User: A lone tyrosine sits among the charged and aliphatic residues of a largely helical site on Shewanella 5-carboxymethyl-2-hydroxymuconate isomerase. What does an antibody Fv need to bind there?

Target: MPHCVIEYSAPLAELIDIPKLVKETHQGAIDSGLFESKAIKIRAHRCDDFLMGTEPDDNFIHIRLSIMPDRSNEQKTVLLERIYANIVALTSDVNSVTIEILDIDSQHYFKALAPS

Starting Fv: VH: EVQLVQSGAEVKKPGASVKVSCKASGYTFTGHLMHWVRQAPGQGLEWIGYILPETGVTTYRRKFQGRVTMTADTSTSTVYMELSSLRSEDTAVYYCARLLDGTRSGYVLAYWGQGTLVTVSS VL: DVQVTQSPSSLSASVGDRVTITCRSSQSLEQFRFLSSLSWYLHKPGKAPQLLIYEISNRLSGVPDRFSGSGSGTDFTLTISSLQPEDFATYYCQQSVMFLITFGQGTKVEIK

Co-folded model of the target and the binder:
């Protein structure tokens, strides 16, 4: 179920390994122990147009992870910790790194899986 | 009502290991971290780390990495902290502790066990 | 690693005195405002530590009004407005930043 979207400022494509950022974020979610690894879906979006307050040369990474609403605050904190631990070495020079855990509206969530 | 009840005092020789237990009651055991803190004689409080009982995921302070192991038994609502390769400096009172409910941020330790004295002497 | 330093290390006071204890962090809590906190504990020999103040200034339920916490950034203060006989103890500030806990070294409040 977890859906993760990574948004990053376009100059970072030349400064850090974006495919590795995706892999490390995925590994952080795995390391939390909260999810089946097959259920975690991650993608990254390059942001060509962006503003960072008054600092036009600053870069950002924003990670939005949507999960089922049955996790405690402490479980969500461990999730944040494990994601950060996996990405910190890769992202240490990025001006703004933010991670957001969102509960989905589970009553209005649809999923269809291909037969195995 | 949250209660944390720890195992009794231990006397160990240098080089041995000790395993302290913390039995929890009065809350959903698997939904909350369990932290461990110690105090050596004449010293301040020292955070050791935590475990998330549902998953077994742990974080240890770097000083203890490699010597501490935390485990949980969800069937008995009990957390264990094992410290190996004991030295005289490990003589301390060891506490388990649980976070305050409903805080906006950070780790705040509201519920404490009674403490377990571990004495390491030759 | 974050360093947390309390001042003073010890003090002597009489019942009724106003007591101020300071806590300084090597790292500003405002940088991590949703992943950080500062709290204050009371600790007496033979007892478990007791939480007094959480999130800088919130008294835990049952903590007397004479205890107050304040501060921002790197500098924080615990104030006891009128010291009572039961307040002679060691006080710890505790910082939590980025999932780690650091205690100050403690402040022993002794009867004069």
């Amino acid at each position: 179920m977890p859906h993760c979207v990574i948004e990053y400022s376009a100059p970072l494509a030349e400064l850090i390994d974006i495919p590795k950022l995706v892999k490390e974020t995925h590994q952080g979610a795995i390391d939390s122990g909260l999810f089946e690894s097959k259920a975690i879906k991650i993608r990254a979006h390059r942001c060509d147009d962006f503003l960072m307050g008054t600092e036009p040369d600053d870069n950002f990474i924003h990670i939005r992870l949507s999960i089922m609403p049955d996790r405690s605050n402490e479980q969500k904190t461990v999730l944040l910790e494990r994601i950060y631990a996996n990405i910190v070495a890769l992202t240490s020079d990025v001006n703004s790194v933010t991670i957001e855990i969102l509960d989905i509206d589970s009553q209005h969530y649809f999923k269809a899986l291909a037969p195995s | 009502e949250v209660q944390l009840v720890q195992s009794g005092a231990e006397v160990k020789k240098p080089g041995a290991s000790v395993k302290v237990s913390c039995k929890a009651s009065g809350y959903t055991f698997t939904g909350h971290l369990m932290h461990w803190v110690r105090q050596a004689p004449g010293q301040g409080l020292e955070w050791i780390g935590y475990i998330l009982p549902e998953t077994g995921v742990t974080t240890y302070r770097r000083k203890f990495q490699g010597r501490v192991t935390m485990t949980a038994d969800t069937s008995t609502s009990t957390v264990y902290m094992e410290l190996s390769s004991l030295r005289s400096e490990d003589t301390a009172v060891y506490y388990c502790a649980r976070l305050l409910d409903g805080t906006r941020s950070g780790y705040v330790l509201a519920y404490w066990g009674q403490g377990t004295l571990v004495t390491v002497s030759s | 690693d974050v360093q947390v330093t309390q001042s003073p290390s010890s003090l002597s006071a009489s019942v009724g005195d106003r007591v101020t204890i300071t806590c300084r962090s090597s790292q500003s809590l405002e940088q991590f405002r949703f992943l950080s906190s500062l709290s204050w504990y009371l600790h007496k020999p033979g007892k478990a530590p007791q939480l007094l103040i959480y999130e800088i200034s919130n008294r835990l339920s049952g903590v007397p009004d004479r205890f107050s916490g304040s501060g921002s950034g790197t500098d924080f203060t615990l104030t006891i407005s009128s010291l009572q006989p039961e307040d002679f103890a060691t006080y710890y500030c505790q910082q939590s930043v980025m999932f780690l806990i650091t205690f100050g070294q403690g402040t022993k409040v002794e009867i004069k």

Reply: Every structure and outcome here is computed, and nothing is measured. Numbering is sequential along each chain. Binder residues carry VH or VL, and all others are the target's. Each step is compared with the baseline, the best design so far.

User: What happens with VH tyrosine 50 to glutamate and VH threonine 59 to serine, in CDR-H2?

Reply: The design ranks far lower. In the baseline, VH Tyr50 lies against Val78 and hydrogen-bonds to Glu81, while VH Thr59 bonds to Glu81 and Arg82. The mutant has no reliable modelled placement, so repulsion from Glu81 is only a plausible cause.

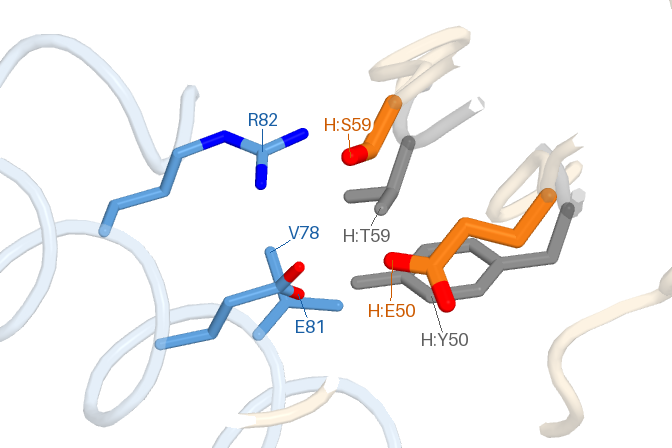
VH tyrosine 50 to glutamate and threonine 59 to serine near Val78, Glu81 and Arg82, with old side chains gray, new ones orange and target residues blue. In every panel, a dashed line is a polar contact in that particular model; the text goes by what most predictions agree on, which may be fewer bonds.

User: And VH leucine 33 to aspartate in CDR-H1, with VH leucine 99 to valine in CDR-H3?

Reply: Predicted affinity decreases sharply. Both leucines originally touch Glu74, and VH Leu33 also meets Val78. Aspartate might repel Glu74, but the new complex is too uncertain to tell.

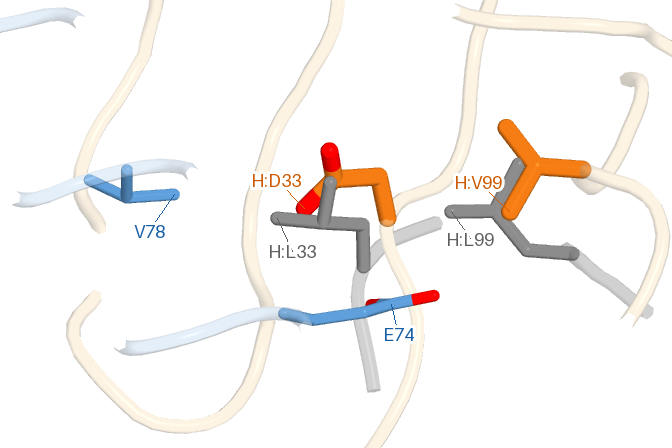
VH leucine 33 to aspartate and leucine 99 to valine, beside Glu74 and Val78.

User: What about VH leucine 33 to tyrosine, again with VH leucine 99 to valine?

Reply: This also ranks far worse, with no trustworthy structure. The ring may crowd Glu74 and Val78, though the shared valine could be responsible in both steps.

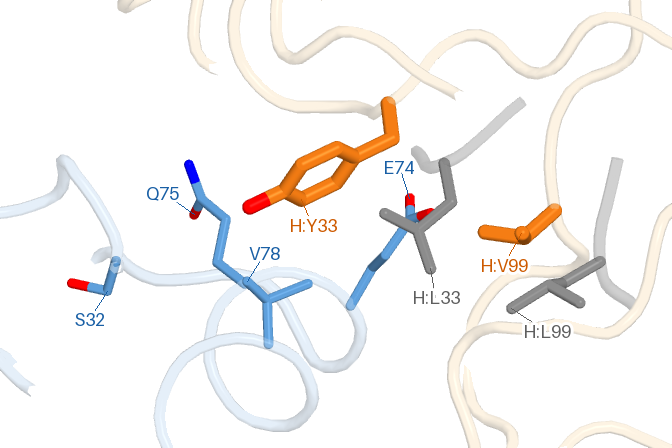
VH leucine 33 to tyrosine and leucine 99 to valine, near Glu74, Gln75 and Val78.

User: VH threonine 59 to glutamate, with VL phenylalanine 99 to asparagine in CDR-L3?

Reply: The ranking barely moves. VH Glu59 trades two hydrogen bonds for a salt bridge with Arg82. VL Asn99 gives up the ring's contact with Thr77 but adds a backbone hydrogen bond with Glu81. Gains and losses may cancel.

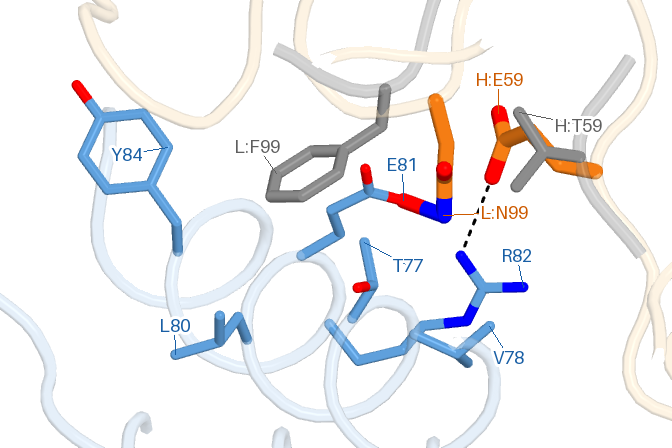
VH threonine 59 to glutamate and VL phenylalanine 99 to asparagine, with Thr77, Glu81 and Arg82.

User: VH glycine 31 to asparagine and VH valine 57 to leucine?

Reply: Predicted affinity is essentially unchanged. VH Asn31 keeps the backbone bond to Ser72 and adds packing there, while VH Leu57 touches Ser32 as valine does. Glu81 switches partners from VH Tyr50 to VH Tyr107.

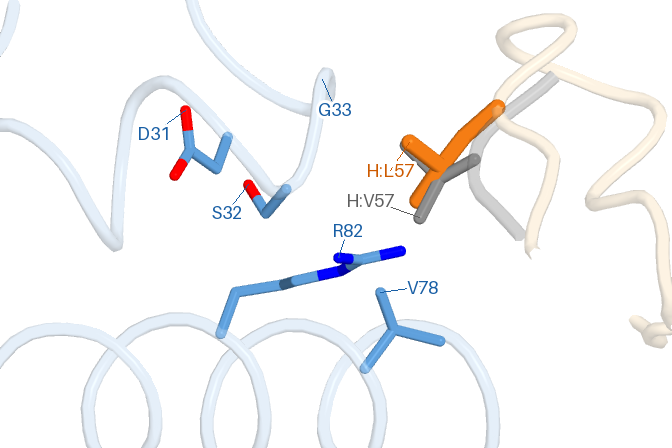
VH valine 57 to leucine, near Asp31, Ser32 and Gly33.

User: How do VH leucine 33 to isoleucine and VH leucine 99 to tryptophan fare?

Reply: They rank lower. VH Trp99 reaches Asn73 as well as Glu74, but VH Ile33 loses the Val78 contact and the backbone bond to Glu74. The altered shapes may disturb the fit around that glutamate.

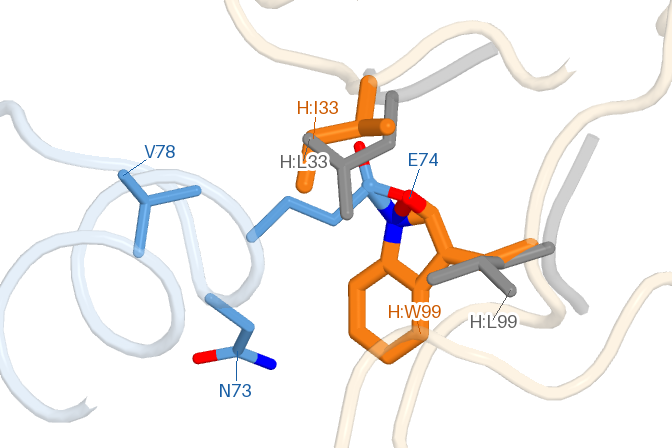
VH leucine 33 to isoleucine and leucine 99 to tryptophan, with Asn73, Glu74 and Val78.

User: VH leucine 33 to threonine, with VH threonine 55 to valine?

Reply: This pair ranks higher and becomes the baseline. VH Thr33 sheds leucine's packing but keeps the backbone bond to Glu74 and adds one through its hydroxyl, a natural partner for a carboxylate. VH Val55 still touches Gly33, while VH Glu54 loses its bonds to Arg71 and Gln75. Neither mutation is tested alone.

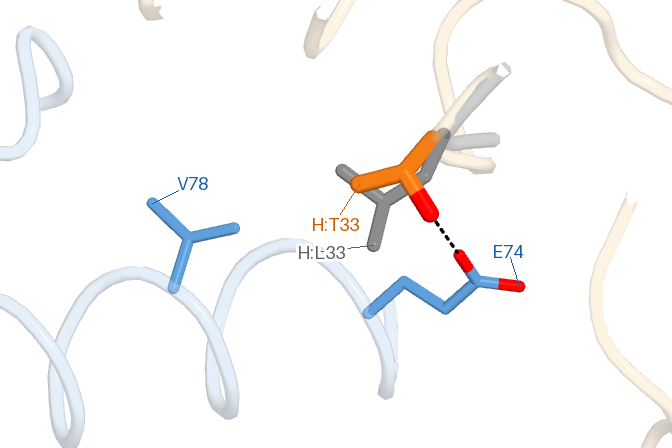
VH leucine 33 to threonine, beside Glu74 and Val78.

User: VH glycine 31 to tyrosine, with VL leucine 35 to tyrosine in CDR-L1?

Reply: Predicted affinity increases, and both carry forward. VH Tyr31 rests against Ser72, preserving the backbone bond. VL Tyr35 reaches Thr77 and Leu80, where leucine makes no lasting contact, and VL Phe99 gains Tyr84. Broader packing plausibly helps.

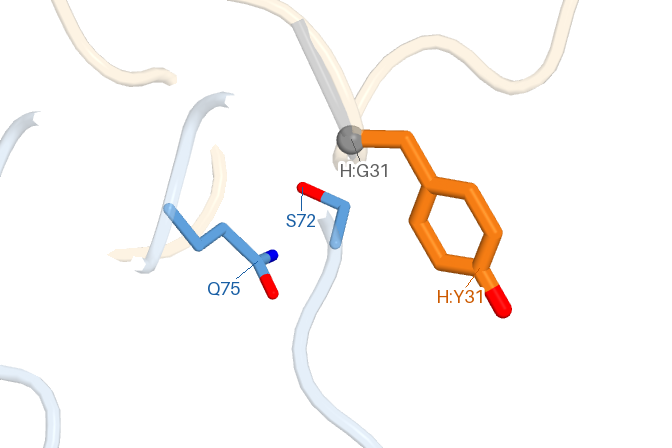
VH glycine 31 to tyrosine, near Ser72 and Gln75.

User: VH threonine 30 to lysine and VH valine 57 to tyrosine?

Reply: The result ranks far lower. VH Lys30 loses the backbone bond to Gln75. VH Tyr57 spreads from Ser32 onto Asp31, Val78 and Arg82, bonding to the arginine, but VH Thr58 and VH Thr59 lose their own bonds to it. The extra contact apparently cannot replace these links.

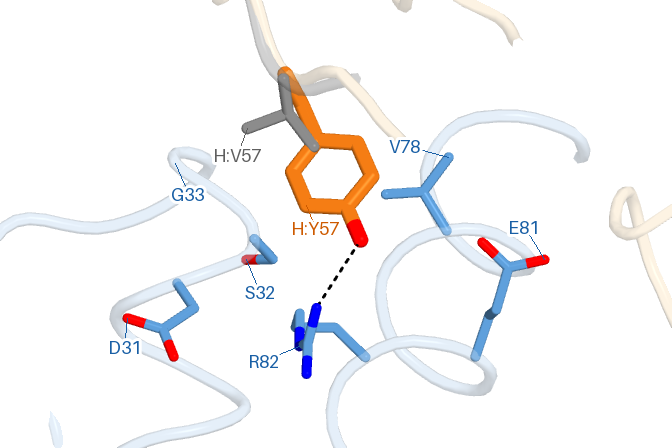
VH valine 57 to tyrosine, among Asp31, Ser32, Val78 and Arg82.

User: What about VH tyrosine 31 to aspartate, with VH tyrosine 107 to arginine in CDR-H3?

Reply: It ranks better, making a new baseline. VH Arg107 exchanges packing against Thr77 for a salt bridge with Glu81. VH Asp31 holds the Ser72 contacts, and VH Glu54 regains its bridge to Arg71. Better charge pairing is a likely reason, though either mutation may contribute.

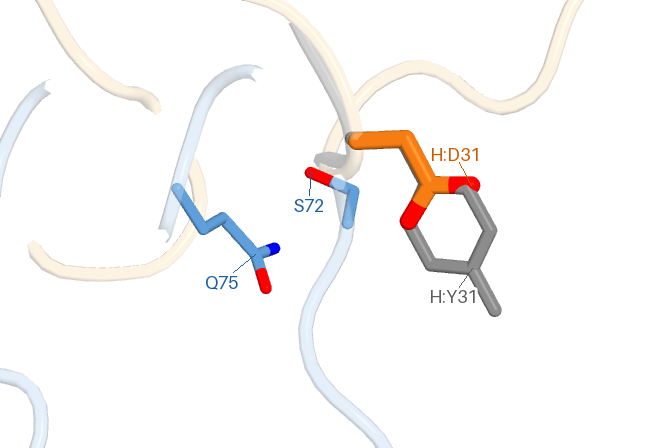
VH tyrosine 31 to aspartate, near Ser72 and Gln75.

User: VH glutamate 54 to asparagine and VL phenylalanine 99 to asparagine?

Reply: Predicted affinity decreases. VH Asn54 lets go of Arg71 and Gln75, VL Asn99 loses Leu80 and Tyr84, and the VH Arg107 bridge to Glu81 disappears. The same VL mutation appears in an earlier neutral step, so its cost may depend on context.

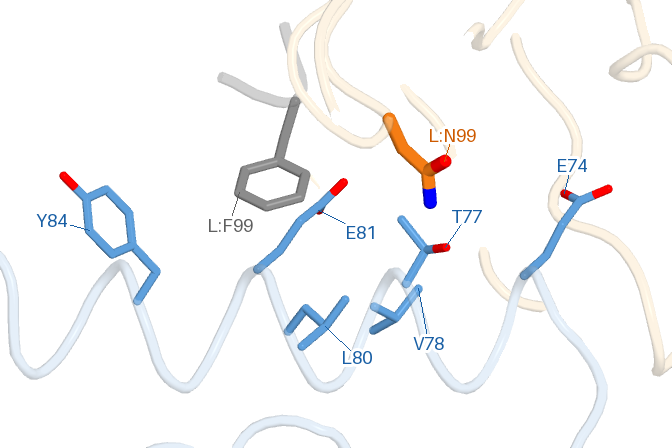
VL phenylalanine 99 to asparagine, with Thr77, Leu80, Glu81 and Tyr84.

User: VH threonine 59 to tyrosine and VH leucine 99 to glutamine?

Reply: Together they rank far worse. VH Tyr59 only grazes Arg82, losing threonine's hydrogen bond, and VH Gln99 hardly reaches Glu74. VH His32 also loses its hold on Glu74, suggesting disruption beyond the mutated positions.

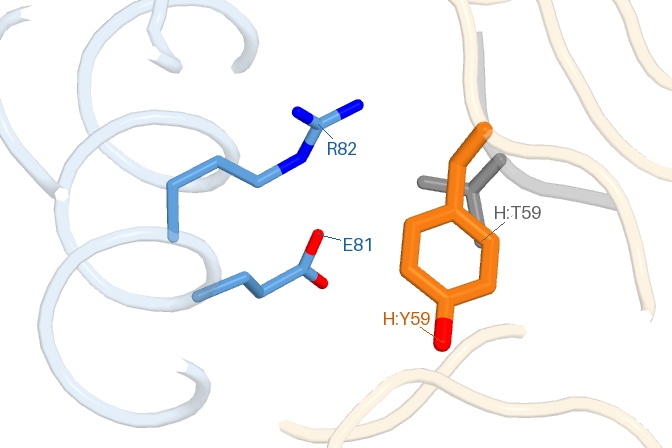
VH threonine 59 to tyrosine, beside Glu81 and Arg82.

User: VH arginine 107 to lysine, with VL tyrosine 35 to asparagine?

Reply: This ranks about level with the baseline, which stays. VH Lys107 preserves the Glu81 salt bridge, so either positive side chain seems to serve. VL Asn35 loses Thr77 and Leu80, suggesting that this packing is dispensable here.

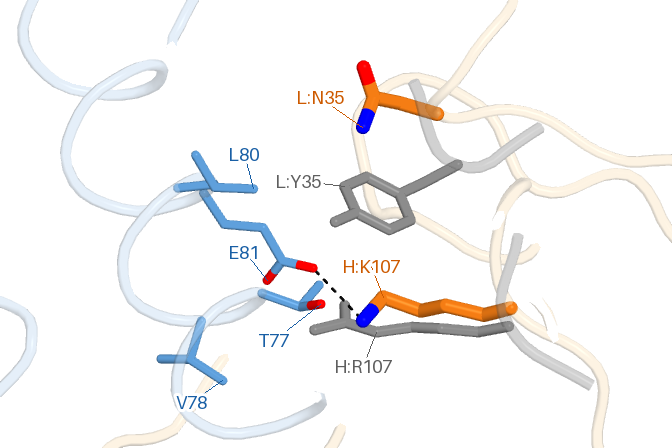
VH arginine 107 to lysine and VL tyrosine 35 to asparagine, near Thr77, Leu80 and Glu81.

User: VH threonine 33 to serine, with VL tyrosine 35 to alanine?

Reply: The design ranks lower. VH Ser33 keeps both bonds to Glu74, while VL Ala35 loses the same packing as asparagine, so these contacts alone do not explain it. Lost links from VH Thr30 to Gln75 and VH Glu54 to Arg71 may matter.

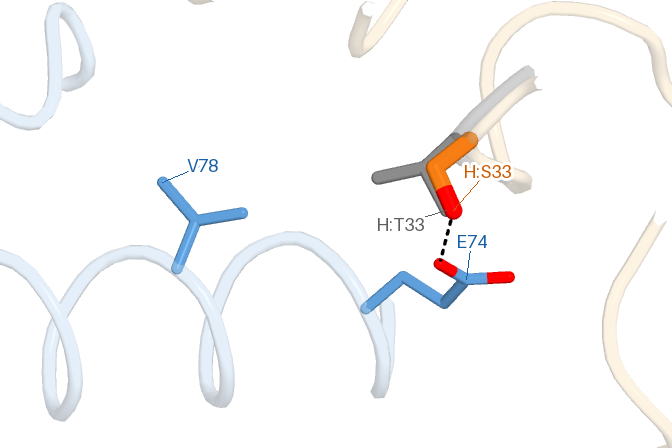
VH threonine 33 to serine, beside Glu74 and Val78.

User: VH threonine 30 to asparagine and VL methionine 98 to isoleucine?

Reply: Predicted affinity holds roughly steady, and neither is kept. VH Asn30 retains the backbone bond to Gln75, and VL Ile98 still meets Tyr84, although the VH Glu54 bridge to Arg71 drops out.

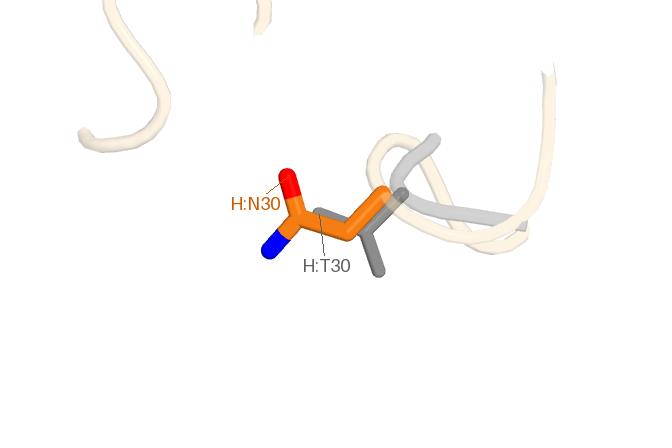
VH threonine 30 to asparagine, with no target residue close enough to draw.

User: Which design is best overall?

Reply: The one carrying VH Asp31, Thr33, Val55 and Arg107 with VL Tyr35. It ranks far higher than the start, and its interface is confidently predicted.

Final Fv: VH: EVQLVQSGAEVKKPGASVKVSCKASGYTFTDHTMHWVRQAPGQGLEWIGYILPEVGVTTYRRKFQGRVTMTADTSTSTVYMELSSLRSEDTAVYYCARLLDGTRSGRVLAYWGQGTLVTVSS VL: DVQVTQSPSSLSASVGDRVTITCRSSQSLEQFRFYSSLSWYLHKPGKAPQLLIYEISNRLSGVPDRFSGSGSGTDFTLTISSLQPEDFATYYCQQSVMFLITFGQGTKVEIK

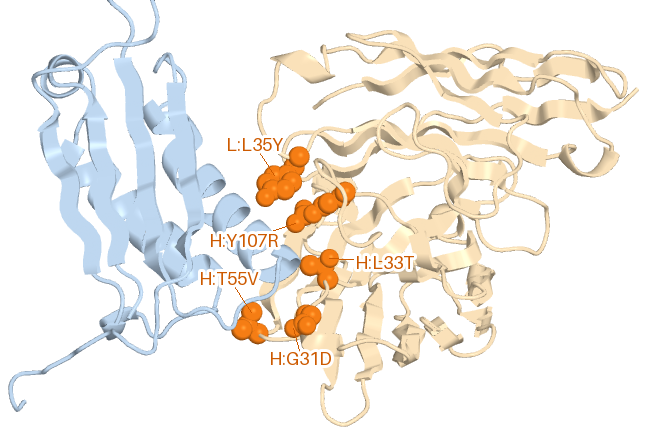
The final complex, with the target pale blue, the binder pale orange and side chains that differ from the start as orange spheres.

User: So what does this target want from a binder?

Reply: The mutations come in pairs, so individual preferences are inferences. The predictions favor polar partners for the charged helical residues. Glu74 suits a small hydroxyl side chain, VH Thr33, supported by VH His32 and VH Leu99. Glu81 suits VH Tyr50 and a positive charge at VH 107, while Arg82 takes hydrogen bonds from VH Thr59 and the backbone at VH 58.

Around these, the favored design has backbone bonds from VH 30 and 31 to Gln75 and Ser72, an acid at VH 54 facing Arg71, and hydrophobic side chains at VL 98 and 99 covering Leu80 and Tyr84. VH 31 accepts varied side chains.

The predictions disfavor pairs that put an acid at VH 33 or 50, add bulk at VH 33, replace VH Leu99, or push a tyrosine toward Arg82 from VH 57 or 59.